Side-chain changes in a nanobody modelled against a bacterial calcium-binding protein

The target is a calcium-binding protein from Gammaproteobacteria, or possibly one domain of it: MSSSKNAEIEERIYNDIVVDCYDELERSTGWHCYLDDRLAFPFEAECCQELTVSPLKMKERVVVTGMADQDYCEATMQVQIKWLDRTLAVPLVQLEASSDDVDEETVEAIGDWHYWVEQGYHF

The starting binder is a 117-residue nanobody: QVQLVESGGGLVQAGGSLRLSCAASGIILSENINAWYRQDPGKQRALVARIRGPDRTDYDDSVKGRFTISRDNAKNTVHLQMNSLKPEDTAVYYCNALDLYWRTHYWGQGTQVTVSS

Predicted complex (target, then binder):
């Protein structure tokens, strides 16, 4: 079943991303640092999930320009996007890489965050 | 307050059909991963079907081709159509929603499905 644990992703999470993290703030900081390092900004993404907290609709394309400030990532990882000549923060979980040109490490890191969310893990 | 309320369970003969429904209040199901789990006596809950969007459904191998998960966003309900039922499908079926923002699981109280031979 697709929600079963993935050993490769689990190893990356607990050995690289949240290693030596003992509370919610440390774990959210670990994720923020990992994503900030591994996502090759800017990159093109596409909305794969509508959320009330975000104006994006399914299939809309955006340019992801950076991580949102760490303070804005305490509940969930958020990224800055360029949208309708504006900059705003949206949850990373609603985005997927939208082209084959997106760097492989970026695609992997986006997938790692989706996995964390889909497993229902808490910081 | 979030509530998930299952309905549609019952007793059915092998080869028959049932349609389970789950009505949600206090959350928007389309902002969640929605799922049906089932629990056999003495075992842990097992995933039966999961839906994140119209093109994003997953099924346990034992139910593929027989069960269909669907969601009605306007009514804020999720359904499990169960066809060609077998005695081994007998279980308590639970509705589940996983919030994609907060990563919180919500569970219904379960509905019994019993398939007699």
């Amino acid at each position: 079943m697709s929600s079963s644990k993935n050993a490769e992703i689990e190893e990356r999470i607990y050995n690289d991303i949240v290693v030596d993290c003992y509370d919610e703030l440390e774990r959210s900081t670990g994720w923020h640092c990992y994503l900030d390092d591994r996502l090759a900004f800017p990159f093109e993404a596409e909305c794969c999930q509508e959320l009330t907290v975000s104006p994006l609709k399914m299939k809309e394309r955006v340019v992801v320009t950076g991580m949102a400030d760490q303070d804005y990532c305490e509940a969930t990882m958020q990224v800055q996007i360029k949208w309708l000549d504006r900059t705003l923060a949206v949850p990373l979980v609603q985005l997927e890489a939208s082209s084959d040109d997106v760097d492989e490490e970026t695609v992997e890191a986006i997938g790692d965050w989706h996995y964390w969310v889909e497993q229902g893990y808490h910081f | 307050q979030v509530q998930l309320v299952e309905s549609g369970g019952g007793l059915v003969q092998a080869g028959g059909s049932l349609r389970l429904s789950c009505a949600a209040s206090g959350i928007i199901l389309s902002e969640n991963i929605n799922a049906w789990y089932r629990q056999d006596p003495g075992k842990q809950r097992a995933l039966v079907a999961r839906i994140r969007g119209p093109d994003r459904t997953d099924y346990d191998d034992s139910v593929k081709g027989r069960f269909t998960i669907s969601r009605d966003n306007a009514k804020n309900t999720v359904h499990l159509q169960m066809n060609s039922l077998k005695p081994e499908d007998t279980a308590v079926y639970y509705c589940n929603a996983l919030d994609l923002y907060w990563r919180t699981h919500y569970w219904g109280q379960g509905t019994q499905v019993t398939v007699s031979s």

The site on the target combines loop residues (Gln49 to Val53, Ala75, Thr76 and Gly120 to Phe123), helical residues (Val93, His114, Val117 and Glu118) and strand residues (Pro91 and Glu96). All three of the nanobody's binding loops, CDR1 to CDR3, meet this surface. Every structure and effect described here is predicted, and none is measured. Numbering is sequential along each chain, and residues belong to the binder unless assigned to the target. Each step modifies the baseline, the best design up to that point.

Carrying E31D+Y101F, the predicted complex appears far less stable than the baseline. In the starting design, Glu31 in CDR1 hydrogen-bonds to target Thr52, while Tyr101 in CDR3 rests against target Val53, Ala75, Thr76 and Pro91. The variant shortens the acid and removes the ring's hydroxyl, but it cannot be placed reliably, so contacts offer no explanation.

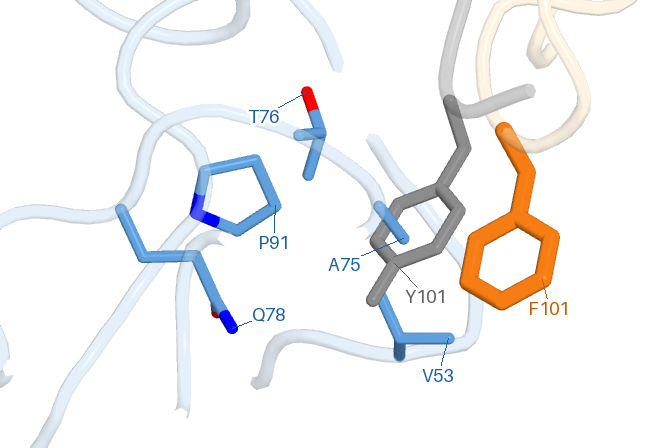
Y101F, laid onto the earlier pose near target Val53, Ala75, Thr76 and Pro91, with the old side chain gray, the new one orange and target residues blue. Here and below, any dashes link polar atoms that lie close in one sampled model; the discussion ignores those that don't recur across predictions.

R56G+R103I is predicted to reduce affinity. Glycine forfeits the salt bridge from Arg56 in CDR2 to target Glu96. In CDR3, isoleucine keeps Arg103's contact with target Val117 and Gly120, but its hydrocarbon side chain cannot reproduce the hydrogen bonds to the backbone of target Ala75 and Tyr121.

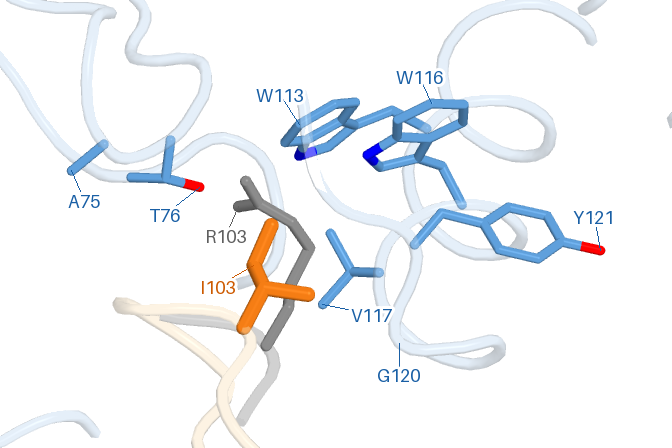
R103I beside target Ala75, Val117, Gly120 and Tyr121.

With R50K, computed binding improves, and this design becomes the baseline. Either side chain at this CDR2 position only grazes target Ser3 and Glu118. Arg56, however, gains a salt bridge to target Glu118, so the benefit may be indirect.

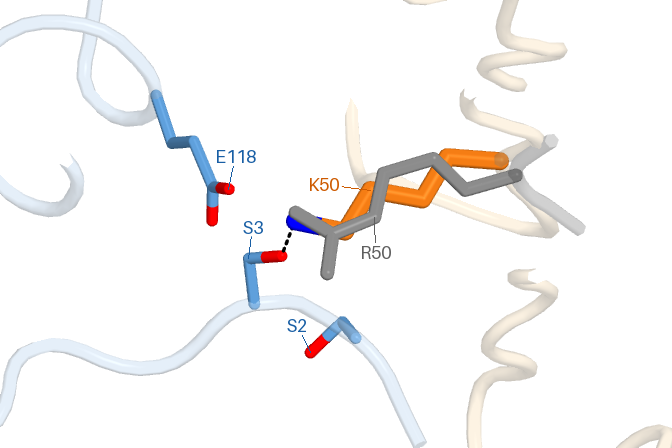
R50K near target Ser3 and Glu118.

Versus the baseline, Y59T+W102L is expected to bind worse. Position 59 makes no lasting contact before or after. Trp102 in CDR3 lies against target Ala75, a contact the smaller leucine fails to hold. That is the visible cost, although an effect of Thr59 on the nanobody itself cannot be excluded.

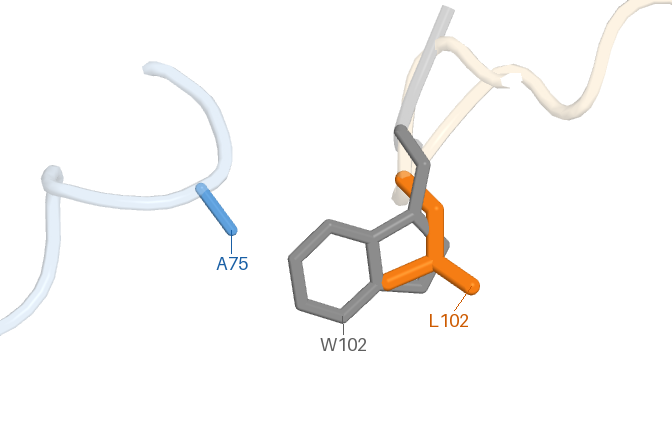
W102L next to target Ala75.

For E31S+K50Q, the prediction is a large loss of affinity. Serine only brushes the target loop where Glu31 lay against Leu51 and hydrogen-bonded to both the side chain and backbone of Thr52. Gln50 gives up a positive charge near the acidic target, and Leu98 loses target Gly120. New contacts from Leu100 evidently do not compensate.

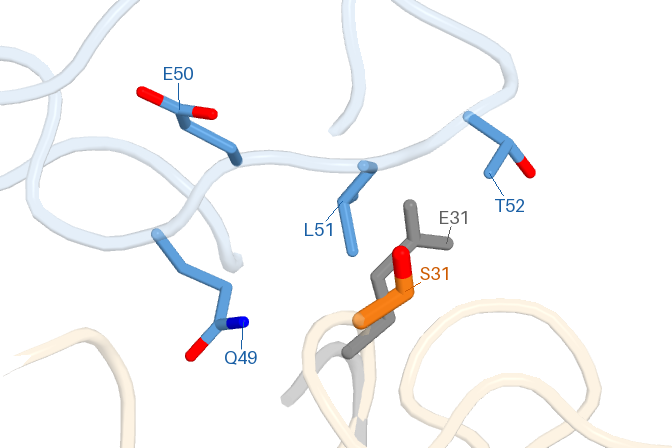
E31S along the target loop from Gln49 to Thr52.

E31D+D58E likely wins on predicted binding, and both changes are carried forward. Aspartate preserves the carboxylate and its hydrogen bonds to target Thr52, while position 58 stays clear of the target. Ile28 now reaches target Thr52, Arg52 hydrogen-bonds to target Gln49, and Leu100 meets target Val93. The shorter acid may seat the binder more closely, though neither change is isolated. Its acceptance here casts suspicion on Y101F in the first step.

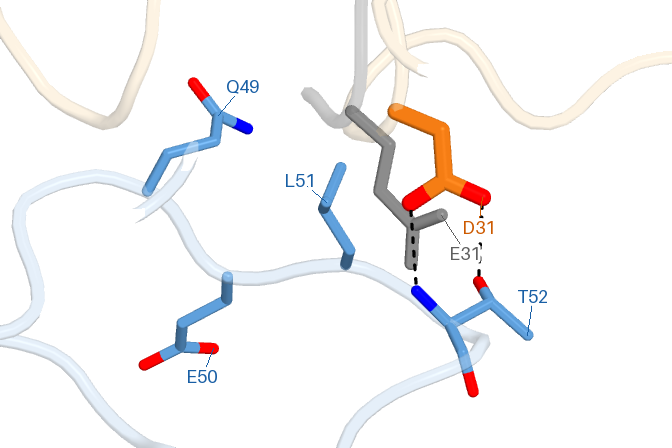
E31D beside target Leu51 and Thr52.

With I33T+G53Y, the modelled complex appears less stable than the baseline. The smaller, more polar threonine loses Ile33's contact with target Glu118. Tyr53 in CDR2 reaches target Glu50 and Met58, but neighbouring Arg52 loses its hydrogen bonds to target Gln49, Val93 and His114. A bulky ring in place of glycine may disturb the loop.

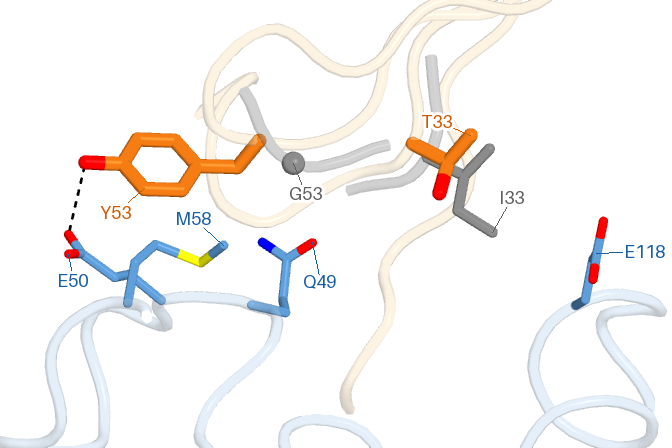
G53Y and I33T with target Gln49, Glu50, Met58 and Glu118.

S30G+Y101Q is predicted to reduce affinity sharply. Ser30 in CDR1 hydrogen-bonds through its backbone to target Gln49. Glycine could loosen that loop, and glutamine offers a flexible polar group to the largely nonpolar patch under Tyr101. Both ideas remain conjecture, since no dependable pose emerges.

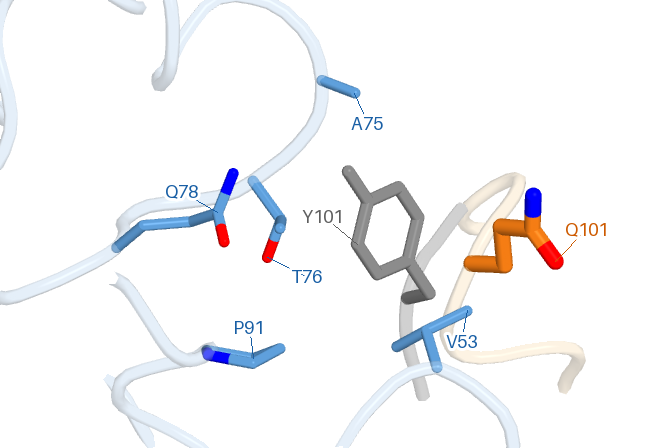
Y101Q, laid onto the earlier pose near target Val53, Ala75, Thr76 and Pro91.

With R52N+Y101I, computed binding is essentially unchanged, and the baseline stays. Asparagine loses Arg52's hydrogen bonds and its salt bridge to target Glu118. Isoleucine retains target Thr76 and Pro91 but lets go of target Val53 and Ala75. These losses do not explain a tie, which cautions against calling either original residue indispensable.

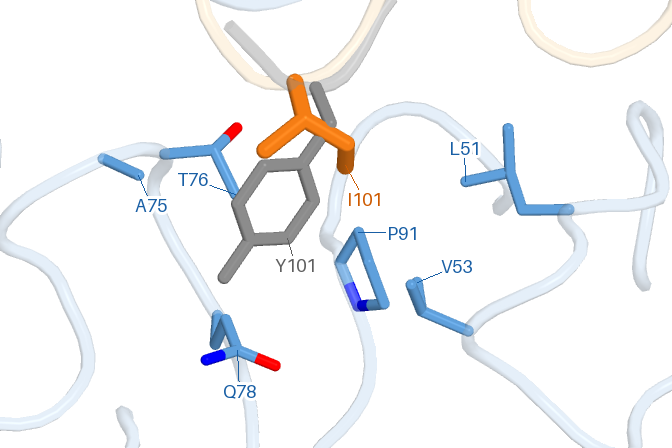
Y101I among target Val53, Ala75, Thr76 and Pro91.

Versus the baseline, D31K+Y101H is expected to bind far worse. Lysine reverses the charge of the group that accepts hydrogen bonds from target Thr52, and histidine puts a smaller, more polar ring at position 101. Either could be damaging, but the binder's placement is too uncertain to tell.

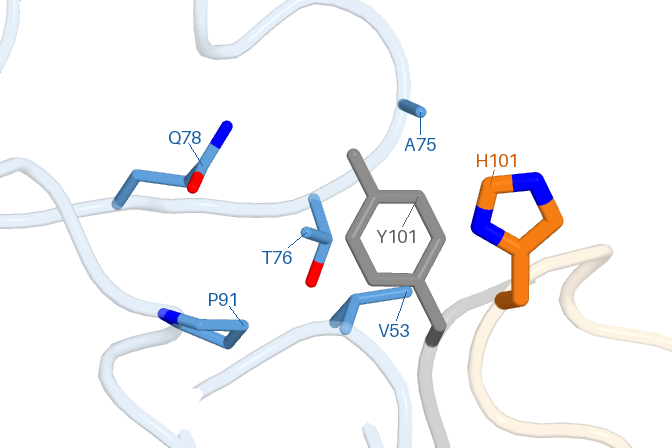
Y101H, laid onto the earlier pose near target Val53, Ala75, Thr76 and Pro91.

For S30T+D31H, the prediction is a loss of affinity. The binder adopts a different pose, with His31 against target Thr65 and Thr30 only skimming the surface nearby. Their former hydrogen bonds to target Gln49 and Thr52 disappear, suggesting that this part of CDR1 helps to set the orientation.

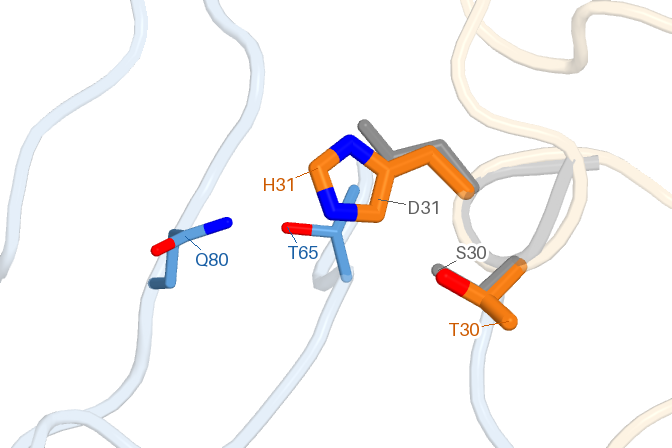
D31H and S30T near target Thr65 and Gln80, with the old binder laid onto the new pose.

G53Y+R56K likely loses on predicted binding. Tyr53 again reaches target Glu50 and Met58, and Arg52 again loses its hydrogen bonds to target Gln49 and His114. The repetition implicates the tyrosine in that disruption. Lys56, though still positive, does not sustain the salt bridge to target Glu96, perhaps for want of arginine's reach.

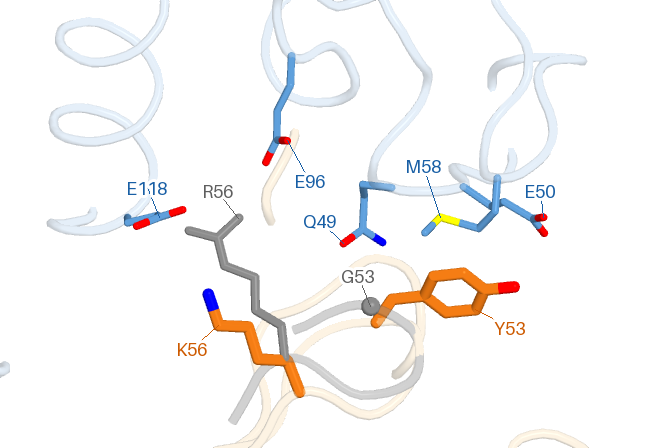
G53Y and R56K with target Gln49, Glu50, Met58 and Glu96.

Carrying R52Y+Y101L, the predicted complex appears far less stable than the baseline. Tyr52 loses the arginine's polar network, and Arg56 parts from target Glu96. Leu101 keeps only target Val53 and Pro91. Because R52N+Y101I tied, losing the original side chains seems an insufficient explanation, and the bulk or shape of their replacements may matter.

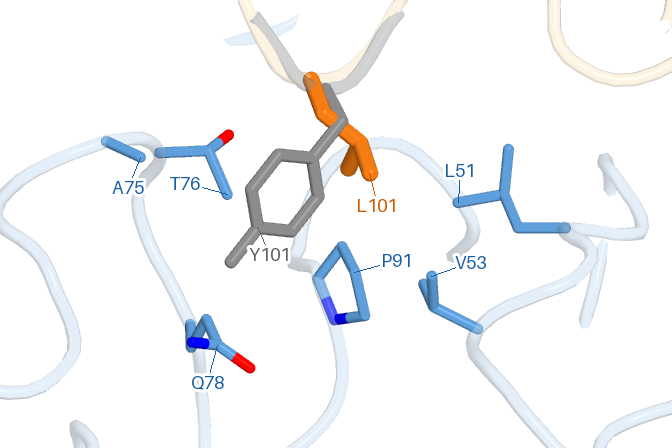
Y101L among target Val53, Ala75, Thr76 and Pro91.

L98G+R103S is predicted to reduce affinity greatly. Glycine removes the side chain with which Leu98 in CDR3 covers target Glu118 and Gly120. Ser103 trades the arginine's contacts for a hydrogen bond from its own backbone to target His122. Leu100 also leaves target Val117, so the loop's hold on the end of this helix seems to slacken.

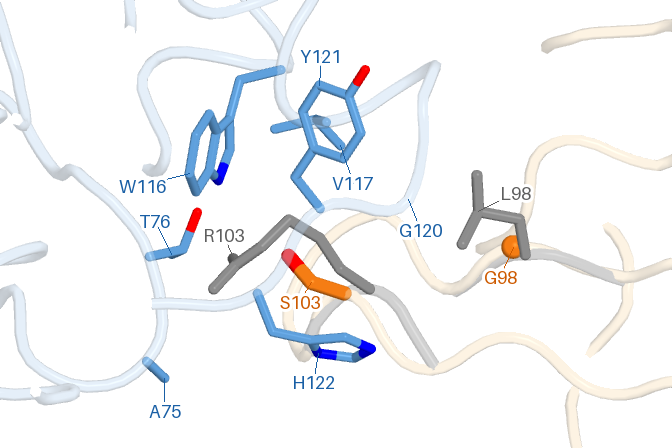
R103S and L98G near target Val117, Gly120, Tyr121 and His122.

With R103H alone, computed binding weakens. Histidine keeps a hydrogen bond to the backbone of target Tyr121 and adds one to target Thr76. It loses target Ala75, Gly120 and Phe123, however, and Leu100 again leaves target Val117. A compact ring apparently cannot span the surface as arginine does.

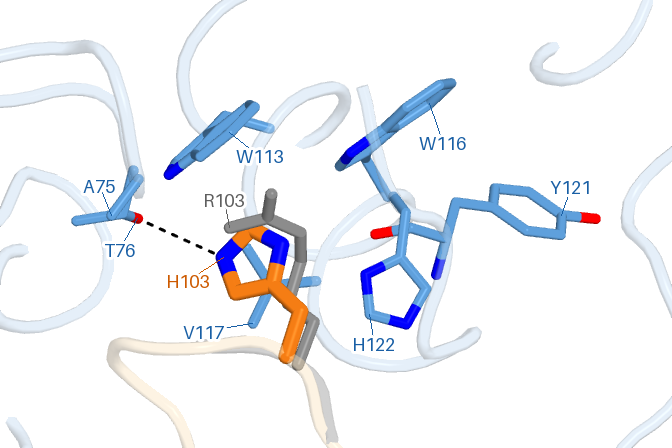
R103H among target Ala75, Thr76, Trp113, Val117 and Tyr121.

Versus the baseline, D31T+R103G is expected to bind worse. Thr31 remains against the target loop but lacks the carboxylate's hydrogen bonds to target Thr52, with which Ile28 also loses contact. Gly103, having no side chain, hardly meets the target. Both losses plausibly contribute.

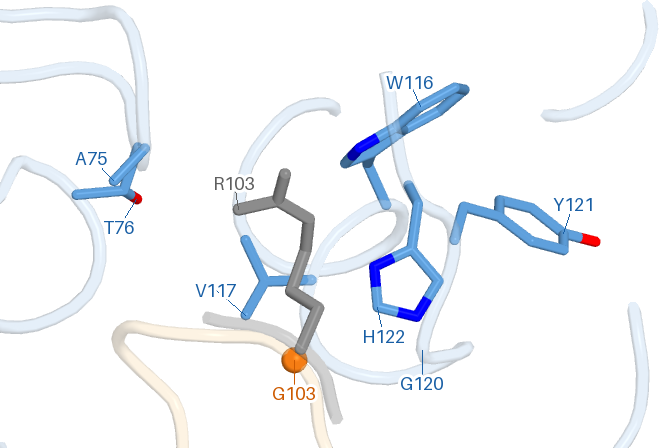
R103G near target Ala75, Gly120, Tyr121 and His122.

For L98N+R103V, the prediction is a large loss of affinity. Asn98 and His105 gain hydrogen bonds to the backbone of target Val117 and Glu118 respectively, and Val103 nestles against target Trp116, Val117 and Gly120. Yet Arg103's hydrogen bonds vanish, as does Arg52's to target His114. Both designs that replace Leu98 fare especially badly, hinting that its nonpolar bulk matters, though both also replace Arg103.

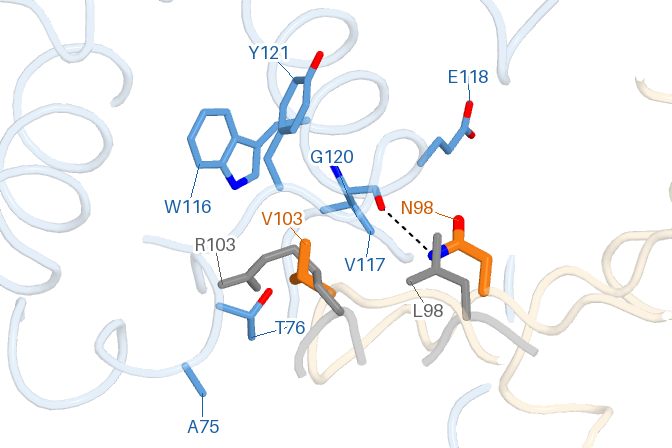
R103V and L98N near target Trp116, Val117, Glu118 and Gly120.

R103T on its own likely loses on predicted binding. Threonine touches target Val117 and hydrogen-bonds through its backbone to target His122, but forms no bond to target Ala75 or Tyr121. Leu100 loses target Val117 once more, suggesting that arginine also helps to position the rest of CDR3.

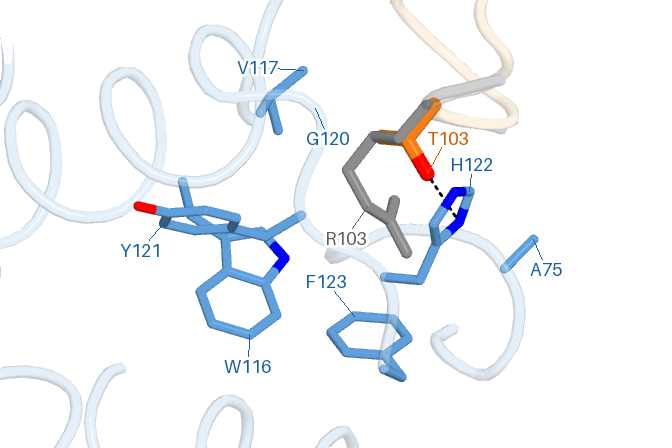
R103T near target Val117, Tyr121 and His122.

Carrying S30R+I33M, the modelled complex appears more stable than the baseline, and both changes are kept. Arg30 preserves the backbone hydrogen bond to target Gln49 while adding packing and a salt bridge with target Glu50. Met33 lies against target Glu118 as isoleucine did. Arg52 gains packing against target Gln49, while Leu100 loses target Val93. The new charge pair is a plausible source of the gain, but neither change is tested alone.

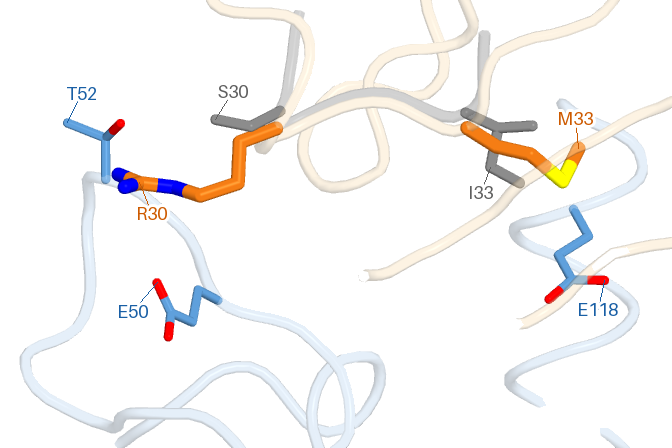
S30R and I33M with target Glu50, Thr52 and Glu118.

The best design overall combines S30R+E31D+I33M+R50K+D58E. It is predicted to bind far better than the start, through a confidently modelled interface, and its sequence is: QVQLVESGGGLVQAGGSLRLSCAASGIILRDNMNAWYRQDPGKQRALVAKIRGPDRTEYDDSVKGRFTISRDNAKNTVHLQMNSLKPEDTAVYYCNALDLYWRTHYWGQGTQVTVSS

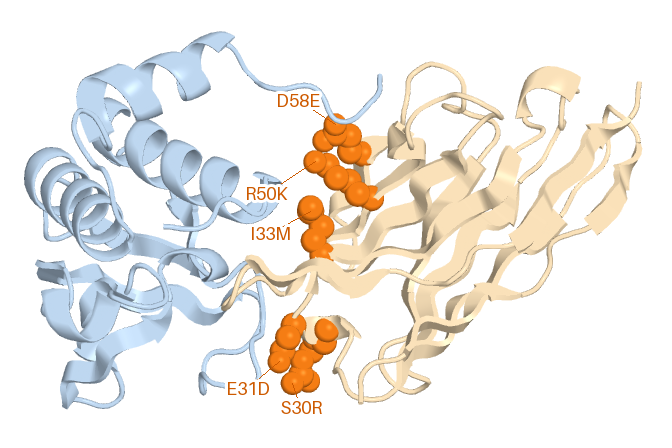
The whole final complex, with the target pale blue, the binder pale orange and side chains that differ from the start as orange spheres.

Against this target, the predictions favor positive side chains facing its acids: Arg30 at target Glu50, Arg56 at target Glu96 and Arg52 at target Glu118, although the last is replaced in one design without evident cost. They also favor a carboxylate at position 31 to hydrogen-bond with target Thr52, a hydrophobic residue at 33, and lysine over arginine at 50.

In CDR3, the clearest preference is for Arg103, whose long side chain lies along target Val117 and Gly120 and hydrogen-bonds to the backbone of target Ala75 and Tyr121. Around it, the favored designs keep nonpolar bulk in Leu98, Leu100 and Trp102, with Tyr101 covering the patch at target Val53 and Pro91, where only isoleucine appears in a variant that holds level. The predictions argue against shortening residue 103, removing the acid at 31, making 98 or 101 small or more polar, and putting a large ring at 53, where new contacts seem to come at the expense of existing ones.